# A minibinder for a LysR family regulator from Listeria booriae

The starting design was a 63-residue minibinder with two helices joined by a short loop. Its target was a LysR family transcriptional regulator from Listeria booriae, possibly a single domain of it. Every structure and outcome here reflects a computer prediction, and none was measured at the bench.

Target: MNFTYLTSFYFVVTKSSFSKAATFLGYSQGNISQHIRKLEDFYGTPLLFKRKQKVILTEAGKSVFEFSRKMLEQHDELQNNIKRNQQETIAIGTIDSISSSILMGYIRELKREMPAAKVKVIVEDEPALLEQLENGELDVIIIFDELLAPQPHFLHYYAEETFELVKRRSSSKNKNVLEMILTDAKCSYRKALLKQYRVEMNISVVMEVESTDTIKKMIASGTESTFLPKYLLSSWSSEEFERTPLALDQSFYVQCLFSPEKNHRVLAKFTDILLHDSYFQYQSEMRK

Starting design: GMTREEEIREIIYLIERFTRYLKIHLEALASGDLSEENEAILIFTINHIIRQIEENIEELERV

Both binder helices lay along the target segment from Glu242 to Ser251. The first also made salt bridges to the target's Glu160, while the second reached the helical patch around Tyr197 and Met201. The connecting loop met the target's Lys167, Arg169 and Glu242. This was the first working design, and each step was compared with the best design up to that point.

## Step 1: H48Q + I49L

H48Q + I49L was predicted to weaken binding and was dropped. In the binder's second helix, His48 had hydrogen-bonded to the target's Gln196 and Asp249, whereas glutamine only grazed the surface. Leu49 kept isoleucine's contact with target Ala247. The lost bonds were the likelier cause, though the mutations were not separated.

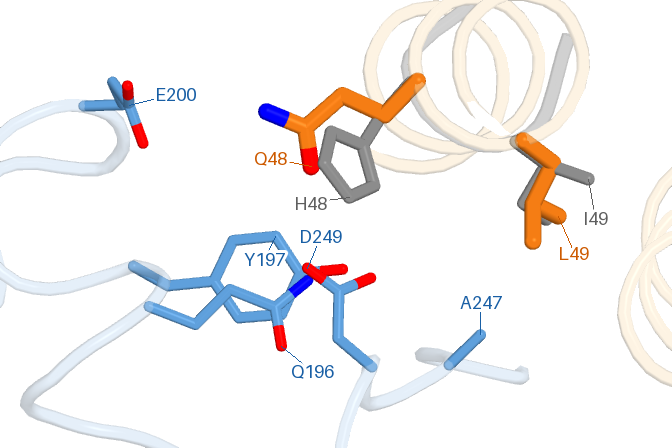
H48Q + I49L near target Gln196, Ala247 and Asp249, with old side chains gray, new ones orange and target residues blue. These views use one predicted model apiece and draw its polar contacts as dashes; some don't hold up in repeat predictions, and the text doesn't count them.

## Step 2: F18V + D33N

Predicted binding was weaker with F18V + D33N, so neither was kept. The binder's Phe18 had rested against target Asp249, and the smaller valine had no lasting contact. In the binder loop, Asn33 still hydrogen-bonded to target Arg169 but lacked the charge for aspartate's salt bridge. Either loss could have mattered.

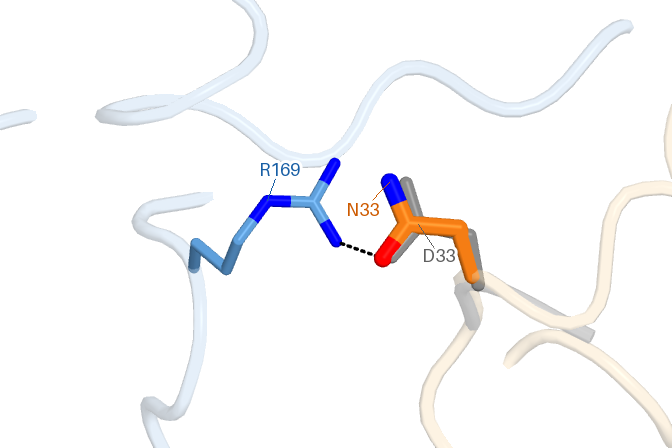
D33N beside target Arg169.

## Step 3: S35K + Q52E

S35K + Q52E was predicted to be severely damaging and was discarded. The variant could not be placed reliably, so any explanation rested on the old contacts. The binder's Ser35 had hydrogen-bonded to target Lys167 and Glu242, and its Gln52 had brushed target Asp249. The mutations may have brought like charges together at both spots.

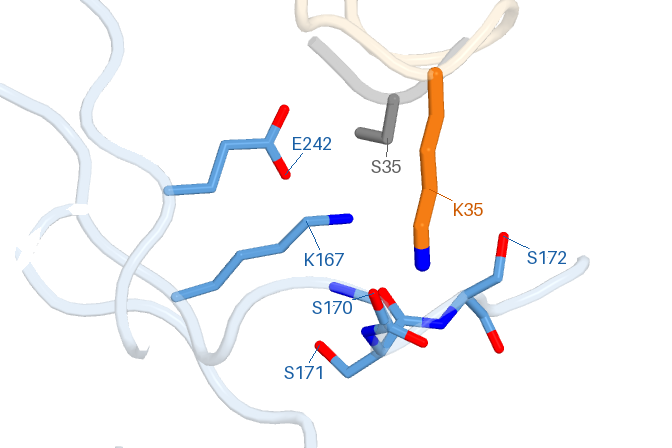
S35K laid onto the earlier pose, near target Lys167 and Glu242.

## Step 4: L34Y + L42K

L34Y + L42K was predicted to weaken binding sharply, and the working design stood. The binder's Leu34 had touched target Glu242, and its Leu42 had covered target Thr244. With no dependable pose to inspect, burying a lysine charge at position 42 was only a plausible cause.

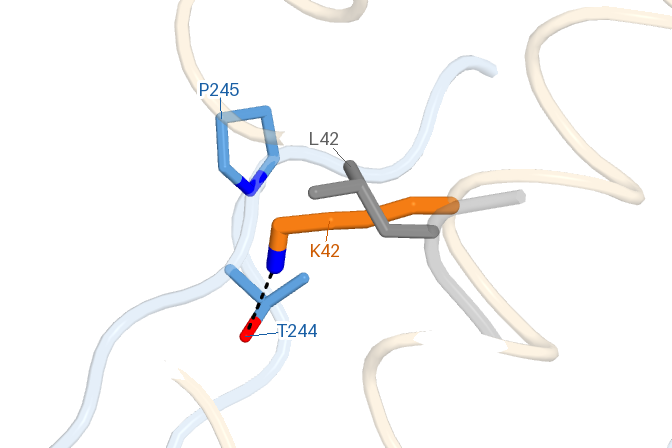
L42K beside target Thr244 and Pro245.

## Step 5: A28F + I41V

Predicted binding was far weaker with A28F + I41V, which was set aside. The binder's Ala28 had sat against target Pro245, and its Ile41 against target Leu165 and Met201. The new pose was uncertain, but phenylalanine may have overfilled a space suited to a methyl group.

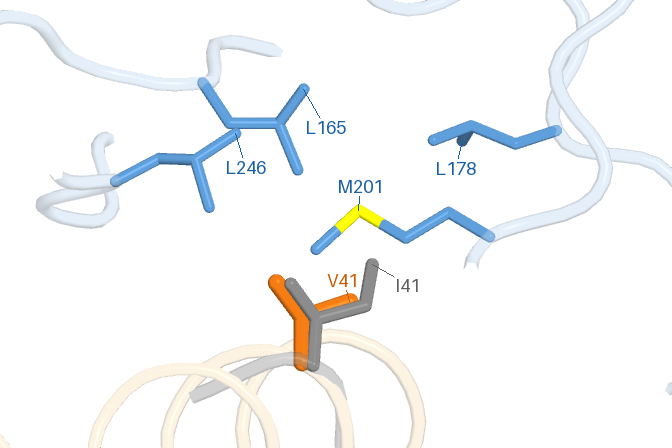
I41V near target Leu165 and Met201.

## Step 6: N38S

N38S was predicted to be advantageous and entered the working design. In the binder's second helix, Asn38 had touched target Glu242 and hydrogen-bonded to Thr244. Serine bonded to both, suggesting that a short hydroxyl side chain fitted this strand better. The gain came despite binder Ile41 losing contact with target Leu165.

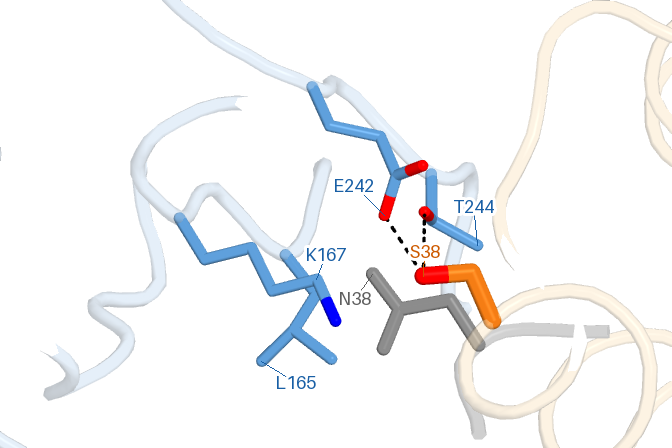
N38S beside target Glu242 and Thr244.

## Step 7: R20H + S38N

R20H + S38N was predicted to be harmful and was not adopted. Restoring the binder's Asn38 gave up the hydrogen bond to target Glu242, reversing the previous gain. Binder Arg20 had formed a salt bridge with target Glu160, which the shorter, mostly neutral histidine did not replace. Its share of the decline was unclear.

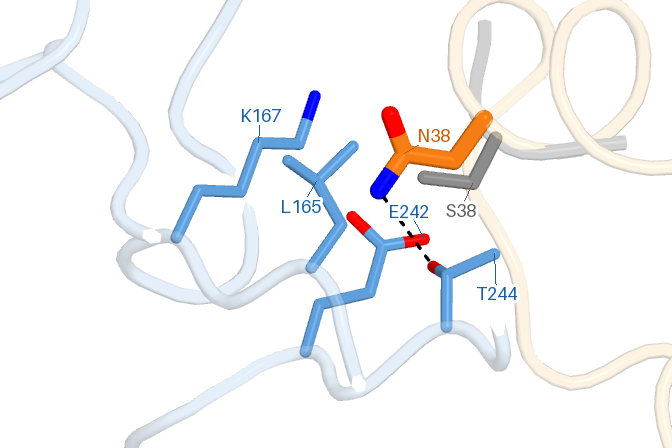
S38N beside target Glu242 and Thr244.

## Step 8: L34K + Q52R

L34K + Q52R was predicted to strengthen binding, and both were carried forward. The binder's Lys34 kept leucine's contact with target Glu242 and added a hydrogen bond to the Arg243 backbone. Binder Arg52 turned a simple contact with target Asp249 into a salt bridge, and binder His25 gained a bond to the target's Pro245 backbone. Positive charge near acidic residues probably helped, but neither mutation could be credited alone.

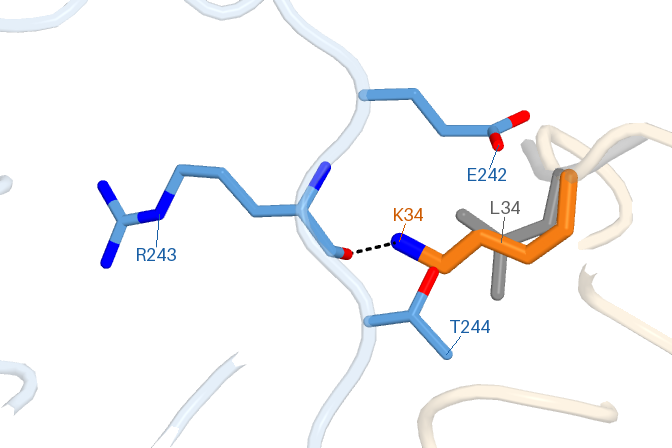
L34K near target Glu242 and Arg243.

## Step 9: S35W + I49V

Predicted binding fell steeply with S35W + I49V, and the pair was rejected. No trustworthy pose emerged. Tryptophan may have been too bulky for the binder's Ser35 site between target Lys167 and Glu242, as lysine may have been earlier. Valine also shortened the binder side chain that had met target Ala247.

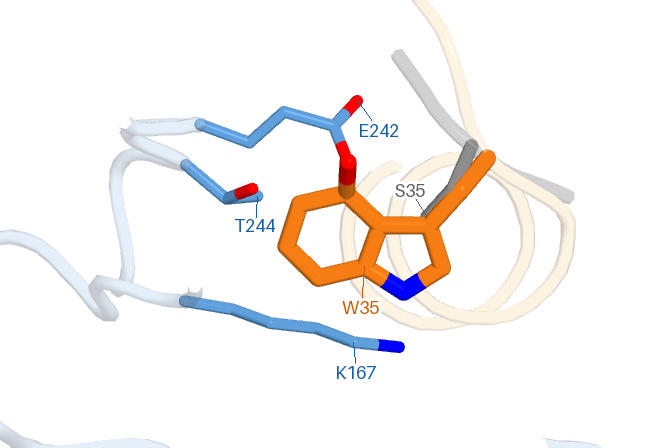
S35W near target Lys167 and Glu242.

## Step 10: Y21I + T45S

Y21I + T45S was predicted to be tolerated, but brought no gain and was not kept. The binder's Tyr21 had hydrogen-bonded to target Glu160 and touched Thr162 and Ala247, while isoleucine made only glancing contact. Binder Ser45 stayed against target Leu246 and gained a bond to the Ala247 backbone, perhaps offsetting the backbone bonds lost by binder His25.

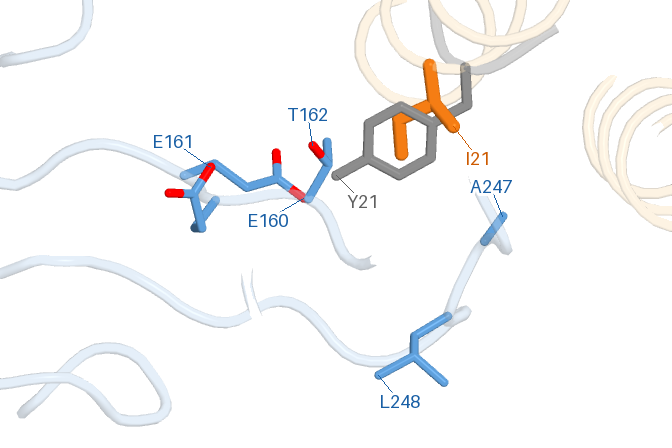
Y21I near target Glu160, Thr162 and Ala247.

## Step 11: E37R + I49L

E37R + I49L was predicted to be harmless, with no benefit, so the working design remained. The binder's Glu37 had formed a salt bridge with target Lys167. Arginine instead reached the target's Asn176 and Val177 backbone and lay against Leu178, which may have compensated. Binder Leu49 again kept the contact with target Ala247, supporting H48Q as the trouble in step 1.

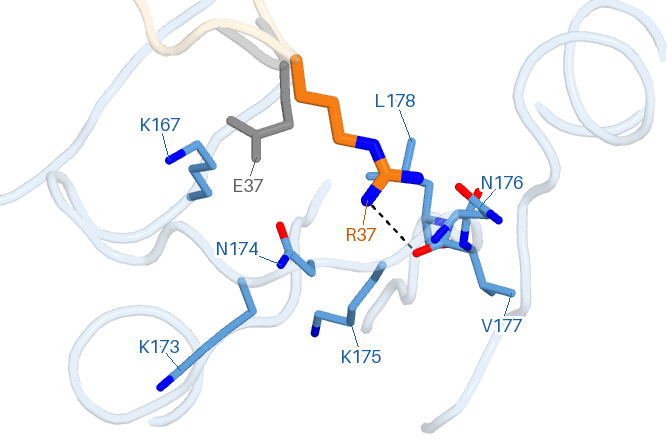
E37R near target Lys167, Asn176, Val177 and Leu178.

## Step 12: R20K + L42F

R20K + L42F was predicted to be highly damaging and went no further. The variant had no well-defined placement. Lysine preserved the charge that binder Arg20 had offered target Glu160, though with less reach. Phenylalanine may have crowded the target's Thr244 and Pro245, where binder Leu42 had fitted.

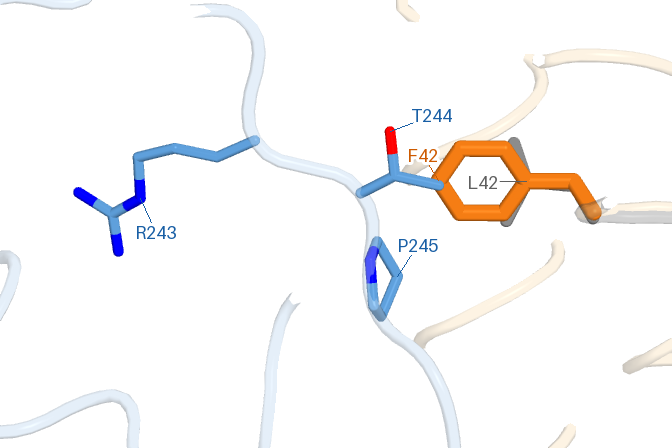
L42F laid onto the earlier pose, beside target Thr244 and Pro245.

## Step 13: H25R + S38R

Predicted binding was much weaker with H25R + S38R, which was abandoned. The binder's His25 had hydrogen-bonded to the backbone of target Pro245 and Ala247, and its Ser38 to target Glu242 and Thr244. Two long arginines probably could not reproduce these close fits, though the pose was too uncertain to tell.

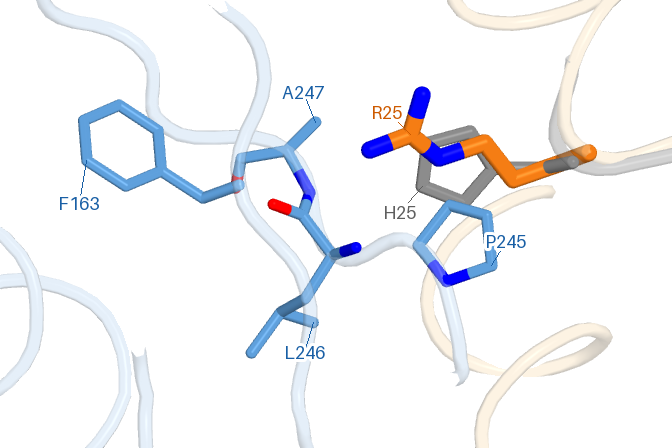
H25R near target Pro245, Leu246 and Ala247.

## Step 14: E37H

E37H was predicted to be very harmful and was left out. The binder traded its salt bridge with target Lys167 for a contact with Lys173, and also lost contacts from its Leu42 and His48. Arginine had given up the same bridge harmlessly, so histidine may have suffered from finding no replacement hydrogen bonds. The contacts did not fully explain so large a drop.

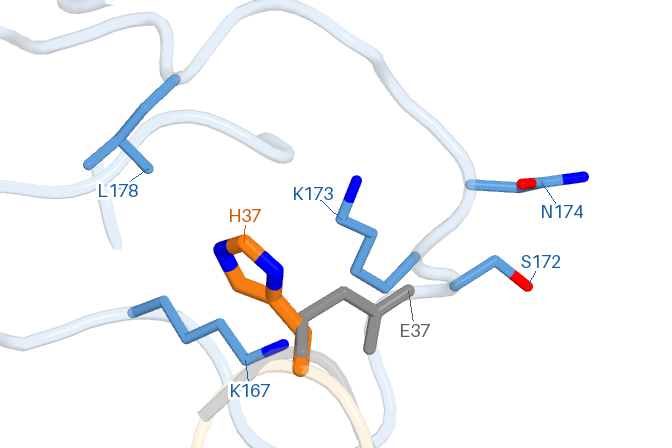
E37H near target Lys167 and Lys173.

## Step 15: F44M

F44M left predicted binding about level and was not retained. The binder's Phe44 had lain against target Tyr197 and Glu200, and methionine touched both plus Met201. This patch seemed to accept a flexible hydrophobic chain as readily as a ring.

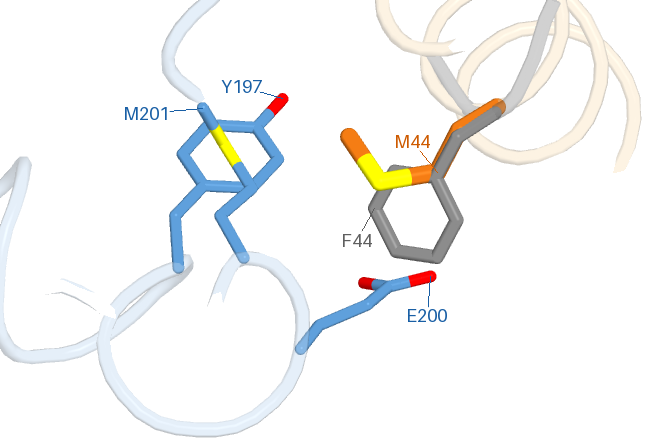
F44M beside target Tyr197, Glu200 and Met201.

## Step 16: E7R + Y21L

E7R + Y21L was predicted to be helpful and joined the working design. Binder position 7 had no persistent target contact before or after. Binder Leu21 kept the contact with target Ala247 but lost tyrosine's contacts with Glu160 and Thr162, and binder Asp33 lost its salt bridge to target Arg169. The contacts did not explain the gain, which could have come from either mutation.

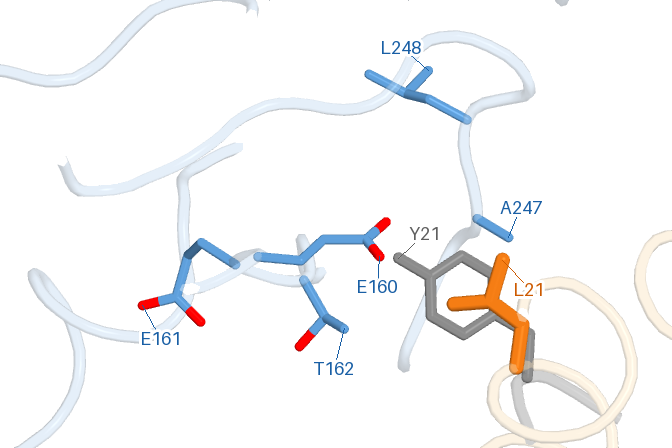
Y21L near target Glu160, Thr162 and Ala247.

## Step 17: R17D + E37P

R17D + E37P was predicted to weaken binding drastically and was discarded, having no credible pose. The binder's Arg17 had formed a salt bridge with target Glu160 and hydrogen bonds to Ser251 and the backbone from Leu248 to Gln250. Aspartate would reverse that charge and lack the reach. Proline would remove binder Glu37's bridge to target Lys167 and might distort the second helix.

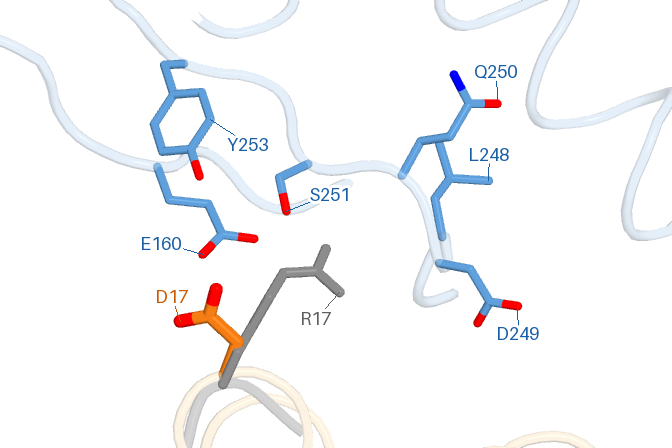
R17D laid onto the earlier pose, near target Glu160 and Leu248 to Ser251.

## The final design

The best design came from step 16 and carried E7R + Y21L + L34K + N38S + Q52R. Its predicted binding was far stronger than that of the start, and its interface was modelled with confidence.

Final design: GMTREERIREIIYLIERFTRLLKIHLEALASGDKSEESEAILIFTINHIIRRIEENIEELERV

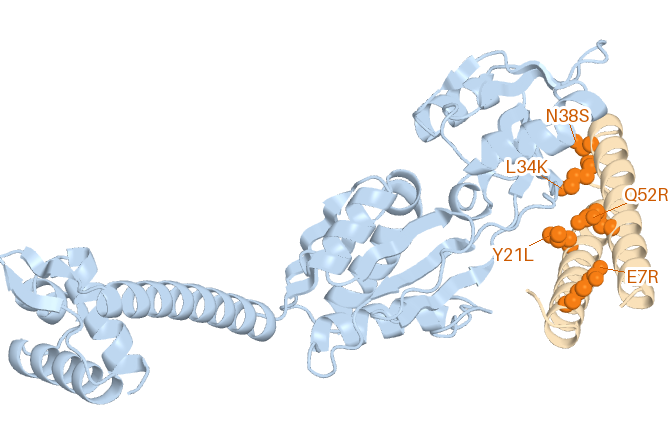
The final complex, with the target pale blue, the binder pale orange and side chains that differ from the start as orange spheres.

## What this target wants from a binder

The predictions favored polar side chains that hydrogen-bonded along the target's Glu242 to Ser251 segment: the binder's Arg17, His25, Ser35, Ser38 and His48. Serine at 38 was the only gain traced to a single mutation. They also favored positive charge near the target's acids, with binder Arg17 and Arg20 at Glu160, Lys34 near Glu242 and Arg52 at Asp249.

Between these polar contacts, the favored binder residues were modestly sized: Leu21 and Ile49 at target Ala247, and Ile24, Ala28 and Leu42 around target Pro245. Binder position 44 accepted phenylalanine or methionine. Position 37 did best with glutamate or, alongside I49L, arginine.

The predictions disfavored histidine at binder position 37. On the weaker evidence of paired mutations, they also argued against bulkier side chains at 25, 28, 35, 38 and 42, acidic ones at 17 and 52, proline at 37, and the loss of His48's hydrogen bonds.